# Fv mutants against 2-amino-4-hydroxy-6-hydroxymethyldihydropteridine pyrophosphokinase

Target sequence: MSLDNTTAYLLLGGNLGNRVQNLKDAIAFLAQDAGEIIAQSAVYETAAWGKTDQPAFLNQAVAIETQLTALELLEKALNIEEKLGRIRLEKWGERLIDIDLILFGEEIINIESKLNIPHPYMQDRKFVMKPLAEIAPNVIHPILKKTIFELNCNILDDLNVIKIH

Starting Fv, numbered sequentially along each chain: VH: EVQLVESGGGVVQPGGSLRLSCAVSGFTVSDVEMHWVRQAPGKGLDWVSLIRYEGGEKYYADSVKGRFTISRDSSKNSLYLQMNSLRTEDTALYYCAKSIQRGPLGYSLGFDIWGQGTMVTVSS VL: DIQMTQSPSSLSASVGDRVTITCRASQSIHFFLNWYQQKPGKAPKLLIYVASLLQSGVPSRFSGSGSGTDFTLTISSLQPEDFATYYCQQDDDDPSTFGPGTKVDIK

Modelled complex:
Amino acid sequence: MSLDNTTAYLLLGGNLGNRVQNLKDAIAFLAQDAGEIIAQSAVYETAAWGKTDQPAFLNQAVAIETQLTALELLEKALNIEEKLGRIRLEKWGERLIDIDLILFGEEIINIESKLNIPHPYMQDRKFVMKPLAEIAPNVIHPILKKTIFELNCNILDDLNVIKIH
Amino acid sequence: EVQLVESGGGVVQPGGSLRLSCAVSGFTVSDVEMHWVRQAPGKGLDWVSLIRYEGGEKYYADSVKGRFTISRDSSKNSLYLQMNSLRTEDTALYYCAKSIQRGPLGYSLGFDIWGQGTMVTVSS
Amino acid sequence: DIQMTQSPSSLSASVGDRVTITCRASQSIHFFLNWYQQKPGKAPKLLIYVASLLQSGVPSRFSGSGSGTDFTLTISSLQPEDFATYYCQQDDDDPSTFGPGTKVDIK
Repeated sequence: MSLDNTTAYLLLGGNLGNRVQNLKDAIAFLAQDAGEIIAQSAVYETAAWGKTDQPAFLNQAVAIETQLTALELLEKALNIEEKLGRIRLEKWGERLIDIDLILFGEEIINIESKLNIPHPYMQDRKFVMKPLAEIAPNVIHPILKKTIFELNCNILDDLNVIKIH
Repeated sequence: EVQLVESGGGVVQPGGSLRLSCAVSGFTVSDVEMHWVRQAPGKGLDWVSLIRYEGGEKYYADSVKGRFTISRDSSKNSLYLQMNSLRTEDTALYYCAKSIQRGPLGYSLGFDIWGQGTMVTVSS
Repeated sequence: DIQMTQSPSSLSASVGDRVTITCRASQSIHFFLNWYQQKPGKAPKLLIYVASLLQSGVPSRFSGSGSGTDFTLTISSLQPEDFATYYCQQDDDDPSTFGPGTKVDIK
């Protein structure tokens, strides 16, 4: 019996340490543990605003061919996050890496607060849609029935998301 | 420093009302999923209510639906539990707790920070 | 609602012993299972989340395993400070539910 591959789309993000290297390390672990990396977006930065010294977040979208189920892929993502960010910082919102599942083939999965695919607010978030549209412009959102390119063009979010690589 | 401090407990008669507060420090109350959990004396843990960070959806245990209301106030960085029509079986130590918040897309996991609780006693 | 059971309800063990506590869900909760430790007069403390991930600051003698309906908390070498009650909790589905607890006494 052959095993079917599914194309999953992930959003990687972080604002601590060597942010670019952390993204690269996460991708390397995904390639080792979860499947074949078939596309990577540029790295995008949410522009800093105001007086804060905190580094802006970096985000990168990744496409992976996997034989894992969506829940198995989530488990791998959580383990990779733990490996890279075992030290819990005192401040909320600071972490070395987040690996979020955005799309898993055409599946619709809802495990409240744990795994929602497609994510119910992805179409409203420029930091998600801009890198995703770079690598998956023609993928059809399984609920909204529009392409990722079309959804990205219609975003009302005014947050600056700037390509840096 | 991340910290949760409950207040507002006390002794009240059946049918009475109380409002519990949970003062949040070290993070913004609306950025994480927040919970109320209670523990009757000598008994186990009993989940009461949650409020999601994104969208602010509220959920309640069947035993408290229609009587209890969870809310938050970002200007005071506080979580609340309004308890109406109290019954003797509501007697418990009430904890507030936060979920581990993972990622900007809002996945919530185990309860990593708890307060010390505030005691509610419902007796005549 | 998802019912959680724990076994044993209590146990006594010596310092250095390997202790195993089991938790069973009435339906699959995948790997969304947390373990808490509670000492008398204290708030619960998270030990394990996502069935197997160790919370920061928790000693490595604690470990979790399992998926689906059957889960295990293991203390590889029991220490005097491990006297406590241990609760499992599912957070796969609302309402979240806790197990009844397992009391661990040190001989």

All structures and outcomes here were computed by structure prediction, and none was measured in an assay.

## 1. VH Y59→R

The predicted interaction between the target and the VH Y59→R mutant was essentially unaffected, so the starting Fv remained the parent. In CDR-H2, the tyrosine had only grazed target loop residue E112, whereas the arginine formed a salt bridge with it. VH R52 already paired with that glutamate, and VH E57 now lay near it too, so repulsion may have offset any gain.

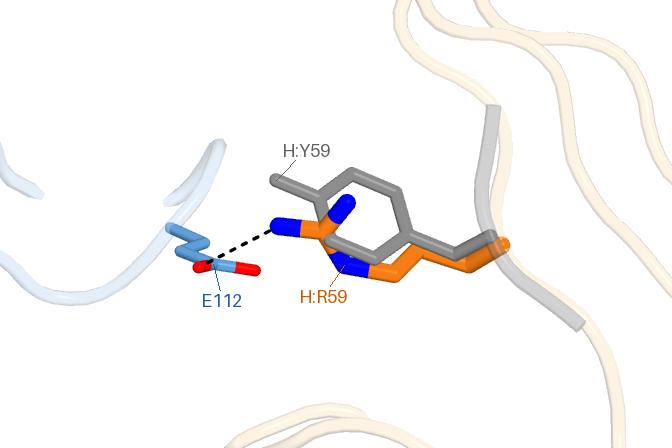
VH Y59→R beside target E112, with the old side chain in gray, the new one in orange and target residues in blue. Dashes in these pictures mark polar contacts in a single prediction; only those that persist from model to model count as bonds in the text.

## 2. VH Q101→K

For VH Q101→K, predicted binding moved in neither direction, and the mutation was not kept. The CDR-H3 glutamine had rested against target W92 and made a backbone hydrogen bond to target R95, while the lysine merely brushed R95. VH F27 and V32 also lost contact with W92, suggesting that this target loop contributed little.

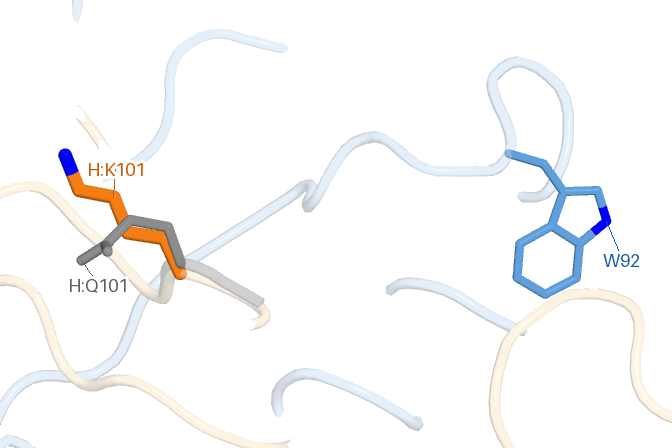
VH Q101→K with target W92.

## 3. VH R102→Q and VH L105→Y

Together, VH R102→Q and L105→Y seemed to hurt predicted binding badly, and both were discarded. In the parent's CDR-H3, R102 formed salt bridges with target E81 and D100, hydrogen-bonded to the backbone of target I99 and lay against target L78. VH L105 sat among target D100, H119 and F127.

The mutant could not be placed reliably on the target. Glutamine lacks the charge for those salt bridges, and tyrosine adds bulk and a hydroxyl, so either could have been responsible.

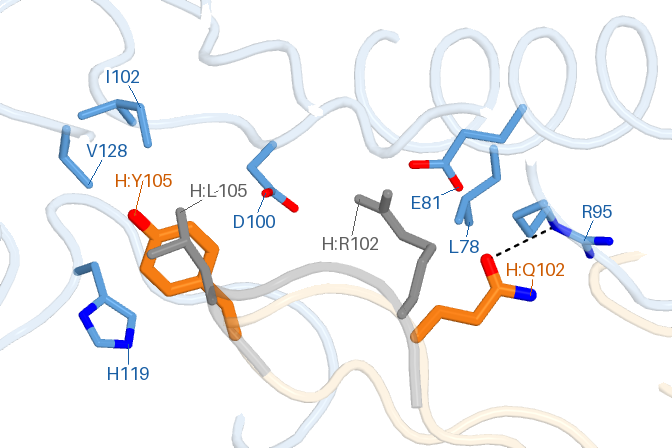
VH R102→Q and L105→Y among target L78, E81, D100, I102 and H119.

## 4. VL H30→F and VL D94→L

The mutant carrying VL H30→F and D94→L was predicted to associate less readily than the parent and was dropped. In CDR-L1, phenylalanine lay against target L71 as histidine had. In CDR-L3, leucine removed a negative charge near target E112 but made little contact itself. VH F27, V32 and Q101 came away from target W92, though similar losses had been tolerated in mutant 2, so the contacts gave no clear explanation.

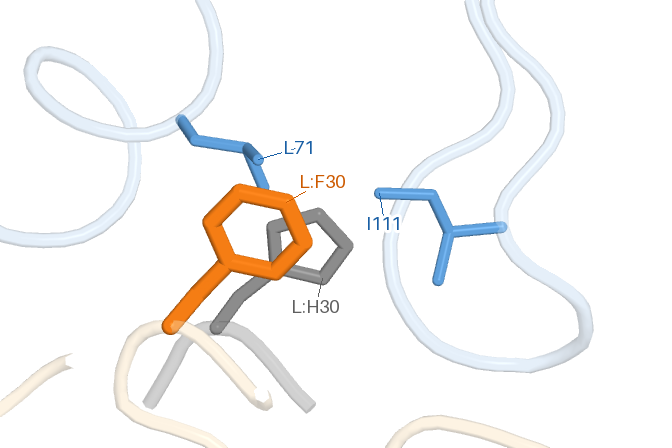
VL H30→F near target L71 and I111.

## 5. VH G103→D

The modelled interaction suffered with VH G103→D, and the glycine stayed. This CDR-H3 residue had lightly touched target R95 and D98. Aspartate put a carboxylate next to that of target strand residue D100, a salt-bridge partner of VH R102. Repulsion was the likely cost, perhaps along with reduced backbone freedom. The contacts with target W92 were lost here too.

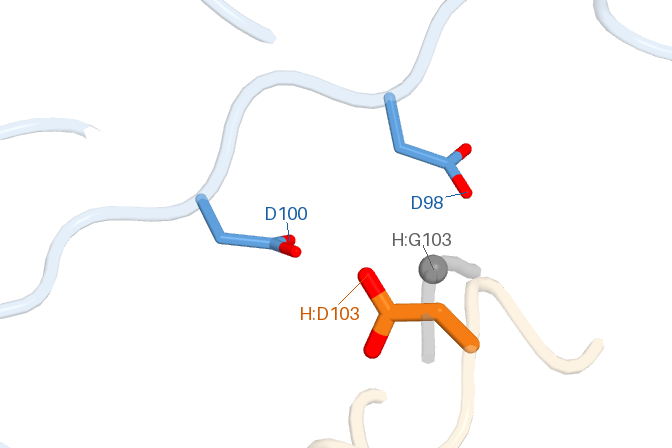
VH G103→D beside target D98 and D100.

## 6. VH S108→D and VL F32→L

With VH S108→D and VL F32→L, the direction of predicted binding was sharply downward, and neither was kept. In CDR-H3, the backbone of S108 had hydrogen-bonded to target S113 and K114. In CDR-L1, F32 had covered target L71, I111 and K114.

No dependable model of the mutant complex emerged. A charge at a closely paired stretch of backbone could have been disruptive, as could the loss of the aromatic ring, and the two effects could not be separated.

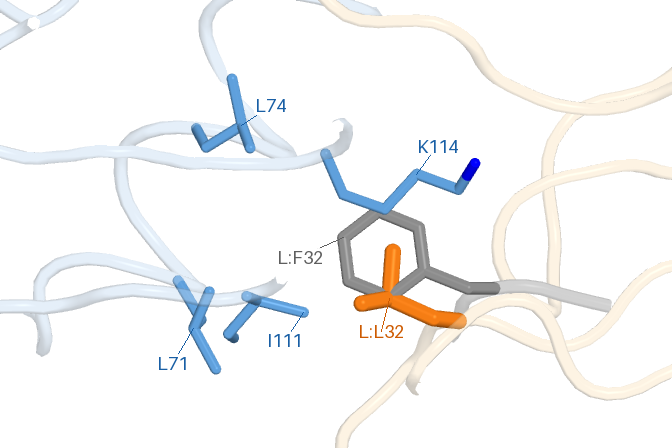
VL F32→L with target L71, L74, I111 and K114.

## 7. VH K98→R

VH K98→R seemed to hurt predicted binding and was rejected. The lysine, at the base of CDR-H3, had only skimmed target W92, and the arginine made no lasting contact with the target. VH V32 and Q101 also lost touch with W92. The larger guanidinium may have disturbed the base of the loop, but the contacts did not establish a cause.

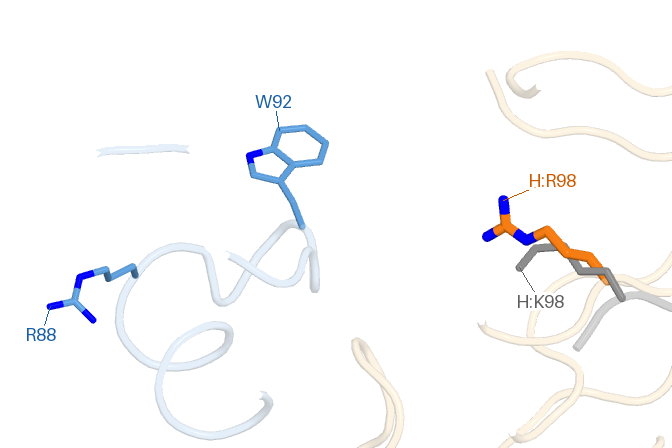
VH K98→R near target R88 and W92.

## 8. VH G55→V

The VH G55→V mutant was expected to associate about as readily as the parent, which was retained. The CDR-H2 glycine had made no persistent contact, and valine just reached target Y121. Meanwhile VH E54 stopped leaning on Y121, and VH F27 and Q101 left target W92. The added side chain appeared to reshuffle peripheral contacts for no net gain.

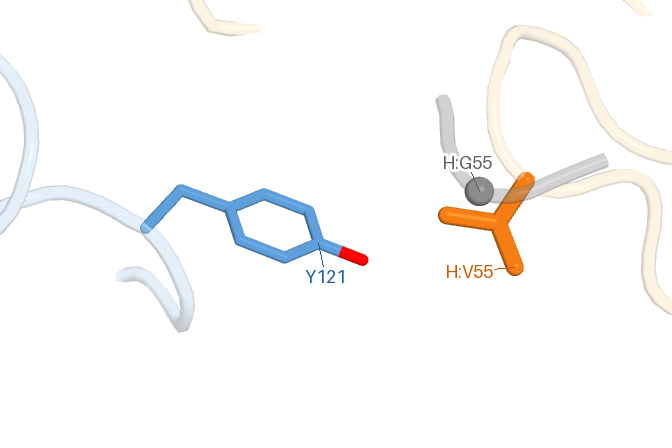
VH G55→V beside target Y121.

## 9. VL F32→I

The computed interaction suffered with VL F32→I, so the phenylalanine stayed. Its ring had spanned target L71, I111 and K114, whereas isoleucine lost L71 and only grazed the others. Hydrophobicity alone was apparently insufficient, and this CDR-L1 position seemed to need the ring's reach and flat face. That suggested VL F32→L could have contributed to the decline of mutant 6.

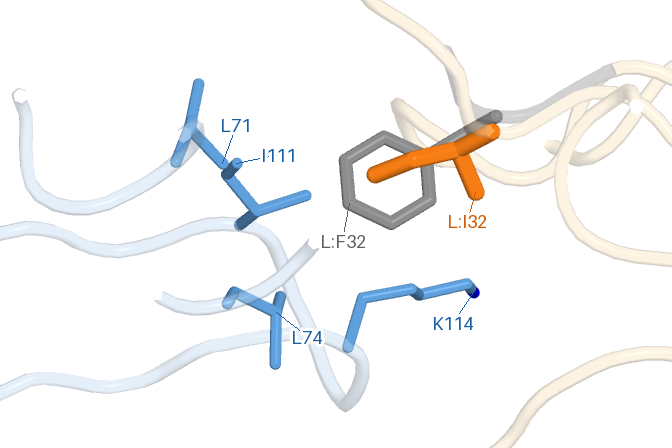
VL F32→I with target L71, L74, I111 and K114.

## 10. VH L105→F

For VH L105→F, the direction of predicted binding was upward, and this mutant became the parent. The CDR-H3 leucine had contacted target D100, H119 and F127, with a backbone hydrogen bond to H119. Phenylalanine gave up that bond and settled among target I102, H119, M122, R125 and V128. The larger ring probably filled this partly hydrophobic pocket better. Elsewhere, VH R52 gained packing against target E112 and a hydrogen bond to target S113.

Ring size alone was therefore an unlikely explanation for mutant 3, leaving the tyrosine hydroxyl or the loss of VH R102 as suspects.

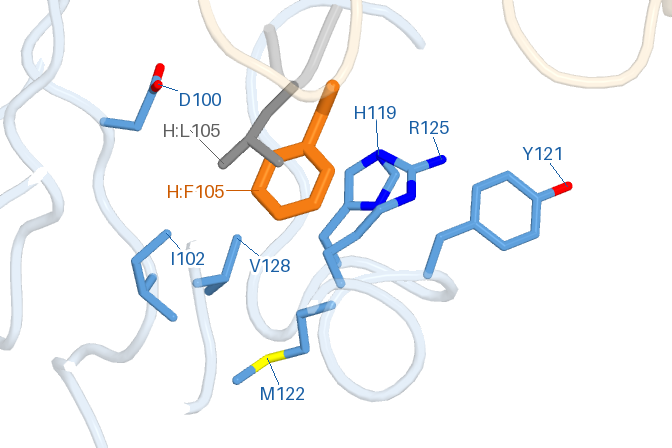
VH L105→F among target D100, I102, H119, M122, R125 and V128.

## 11. VH E54→Q and VL Y49→S

The combination of VH E54→Q and VL Y49→S seemed to hurt predicted binding severely and was discarded. E54 in CDR-H2 had formed a salt bridge with target R125, while the VL framework residue Y49 had lightly touched target E82 and R95.

The mutant's position on the target was too uncertain to interpret. Glutamine removed the charge that paired with R125, and serine may have removed support for nearby loops, but neither was tested alone.

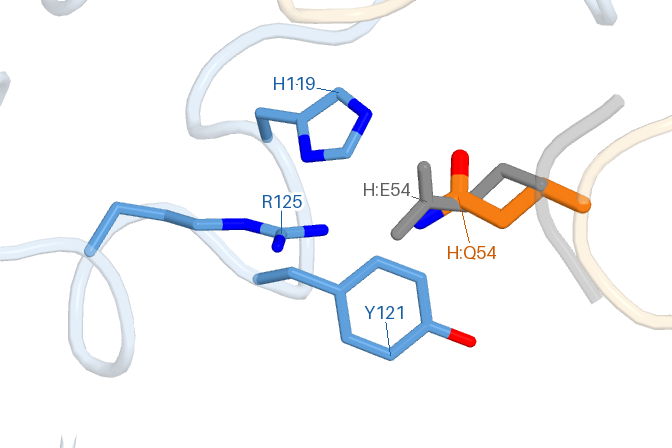
VH E54→Q near target H119, Y121 and R125.

## 12. VH S108→T

The VH S108→T mutant was predicted to associate more readily than the parent and replaced it. Threonine kept the serine's backbone hydrogen bonds to target S113 and K114, while VL D91 lost its backbone bond to K114. These contacts did not explain the gain. One possibility was that the β-branched side chain steadied this part of CDR-H3 while preserving a small, neutral hydroxyl group.

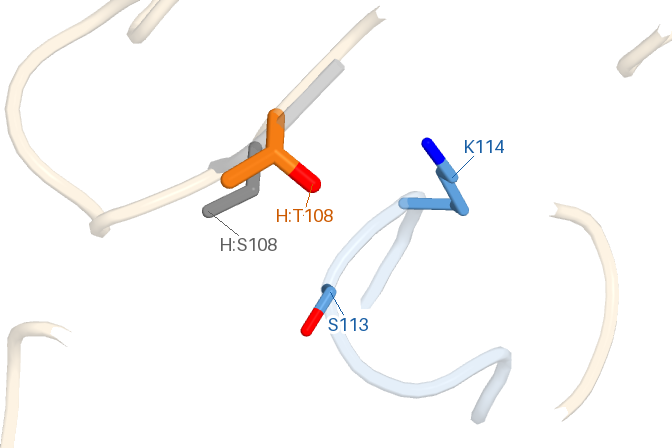
VH S108→T beside target S113 and K114.

## 13. VH E57→K and VH P104→V

The modelled interaction benefited from VH E57→K with P104→V, and both were carried forward. In CDR-H2, lysine removed a negative charge near target E112, though it hardly touched that residue. In CDR-H3, proline had contacted only target F127. Valine also reached target L11 and D100 and made a backbone hydrogen bond to D100, plausibly through the amide hydrogen that proline lacks.

VH T108 gained a hydrogen bond to target S113, and VH D31 lost a salt bridge with target K51. Either mutation, or both, could have produced the improvement.

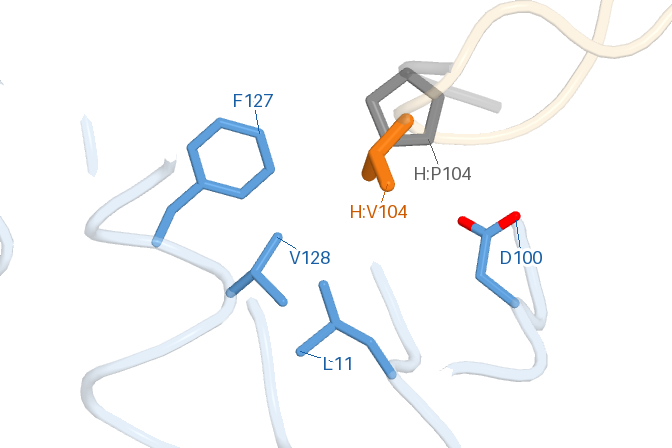
VH P104→V among target L11, D100, F127 and V128.

## 14. VH K57→Y

For VH K57→Y, the direction of predicted binding was downward, and the lysine stayed. It had been at the fringe of target E112, whereas tyrosine made no consistent contact. Hydrogen bonds were also lost from VH Y59 to target E112, from the VH G103 backbone to target D98, and from VH T108 to target K114. A positive charge may have suited this acidic neighborhood even without a salt bridge, or the ring may have shifted adjacent residues.

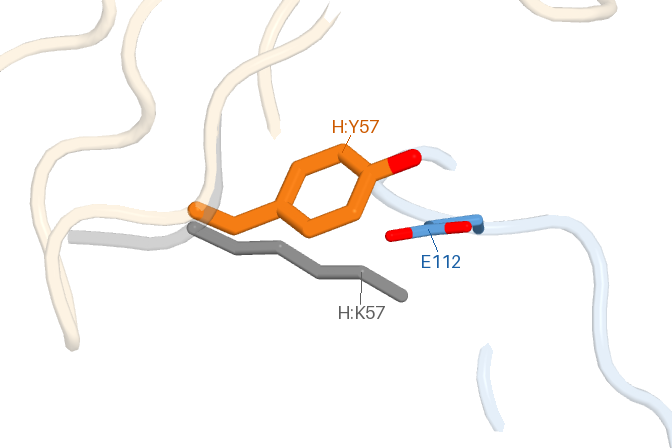
VH K57→Y near target E112.

## 15. VH V32→A

VH V32→A seemed to do little or nothing to predicted binding and was not adopted. This CDR-H1 valine had touched target W92 in the starting Fv but no longer engaged the target in the parent. Alanine did not engage it either, so shortening the side chain had no interface contact to remove.

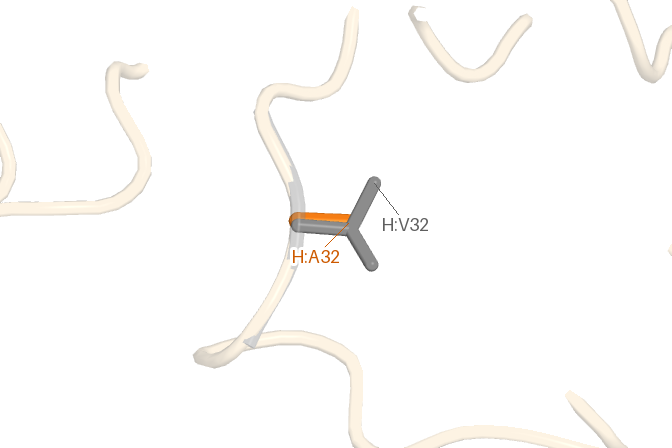
VH V32→A, with no target residue close enough to be drawn.

## 16. VH Q101→M and VL D92→L

The mutant with VH Q101→M and VL D92→L was predicted to associate more readily than the parent, and both mutations were kept. In CDR-H3, methionine made a backbone hydrogen bond to target R95, which the parent's glutamine had only brushed. In CDR-L3, leucine grazed target I111 just as aspartate had.

VH Y59 gained packing against target E112, VL L53 reached target E82, and VL D91 recovered its backbone bond to target K114. Packing was lost between VH V104 and target D100, and between VL F32 and target I111. The gain may have come from a small resettling of the interface and could not be assigned to either mutation.

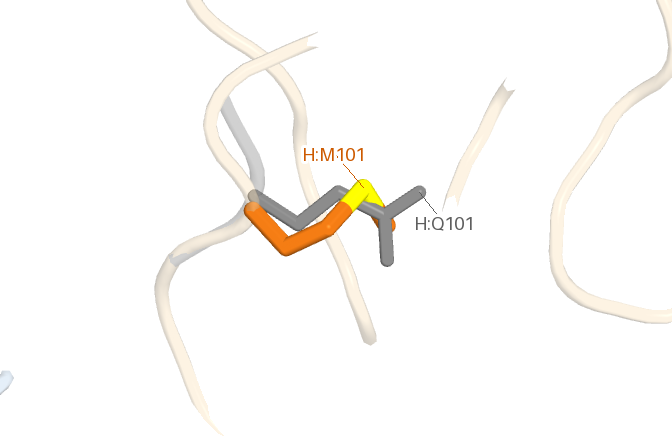
VH Q101→M, with no target residue close enough to be drawn.

## Final design

Mutant 16 was the best overall, with a confidently modelled interface and far better predicted binding than the starting Fv. It carried VH E57→K, Q101→M, P104→V, L105→F and S108→T, plus VL D92→L.

Final sequence: VH: EVQLVESGGGVVQPGGSLRLSCAVSGFTVSDVEMHWVRQAPGKGLDWVSLIRYEGGKKYYADSVKGRFTISRDSSKNSLYLQMNSLRTEDTALYYCAKSIMRGVFGYTLGFDIWGQGTMVTVSS VL: DIQMTQSPSSLSASVGDRVTITCRASQSIHFFLNWYQQKPGKAPKLLIYVASLLQSGVPSRFSGSGSGTDFTLTISSLQPEDFATYYCQQDLDDPSTFGPGTKVDIK

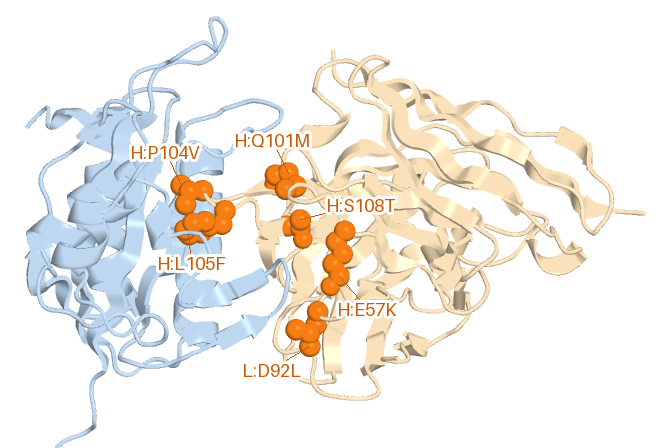
The whole final complex, with the target in pale blue, the Fv in pale orange and side chains that differ from the start as orange spheres.

## What the predictions favored

CDR-H3 carried the core of the modelled interface. The predictions favored phenylalanine at VH 105, against target I102, H119, M122 and R125, and threonine at VH 108, bonded to target S113 and K114. Each was supported by a single mutation. Valine at VH 104, against target L11 and F127, was favored only as part of a pair. VH Y107, never varied, lay along target S113 to L115.

The best models kept complementary charges: VH R102 with target E81 and D100, VH E54 with target R125, VH R52 with target E112, and VL D91 with target K114. None was tested alone, but the double mutants that neutralized VH R102 or E54 fared far worse. Near target E112, lysine was preferred to tyrosine at VH 57, while an extra salt bridge from VH 59 brought no gain.

VL supplied nonpolar cover for the target helix bearing L71, L74 and L78, through F31, F32, V50 and L53, and the aromatic ring at VL 32 was preferred to isoleucine. The predictions argued against an acid at VH 103 beside target D100 and against arginine at VH 98. The starting VH contacts with target W92 appeared dispensable.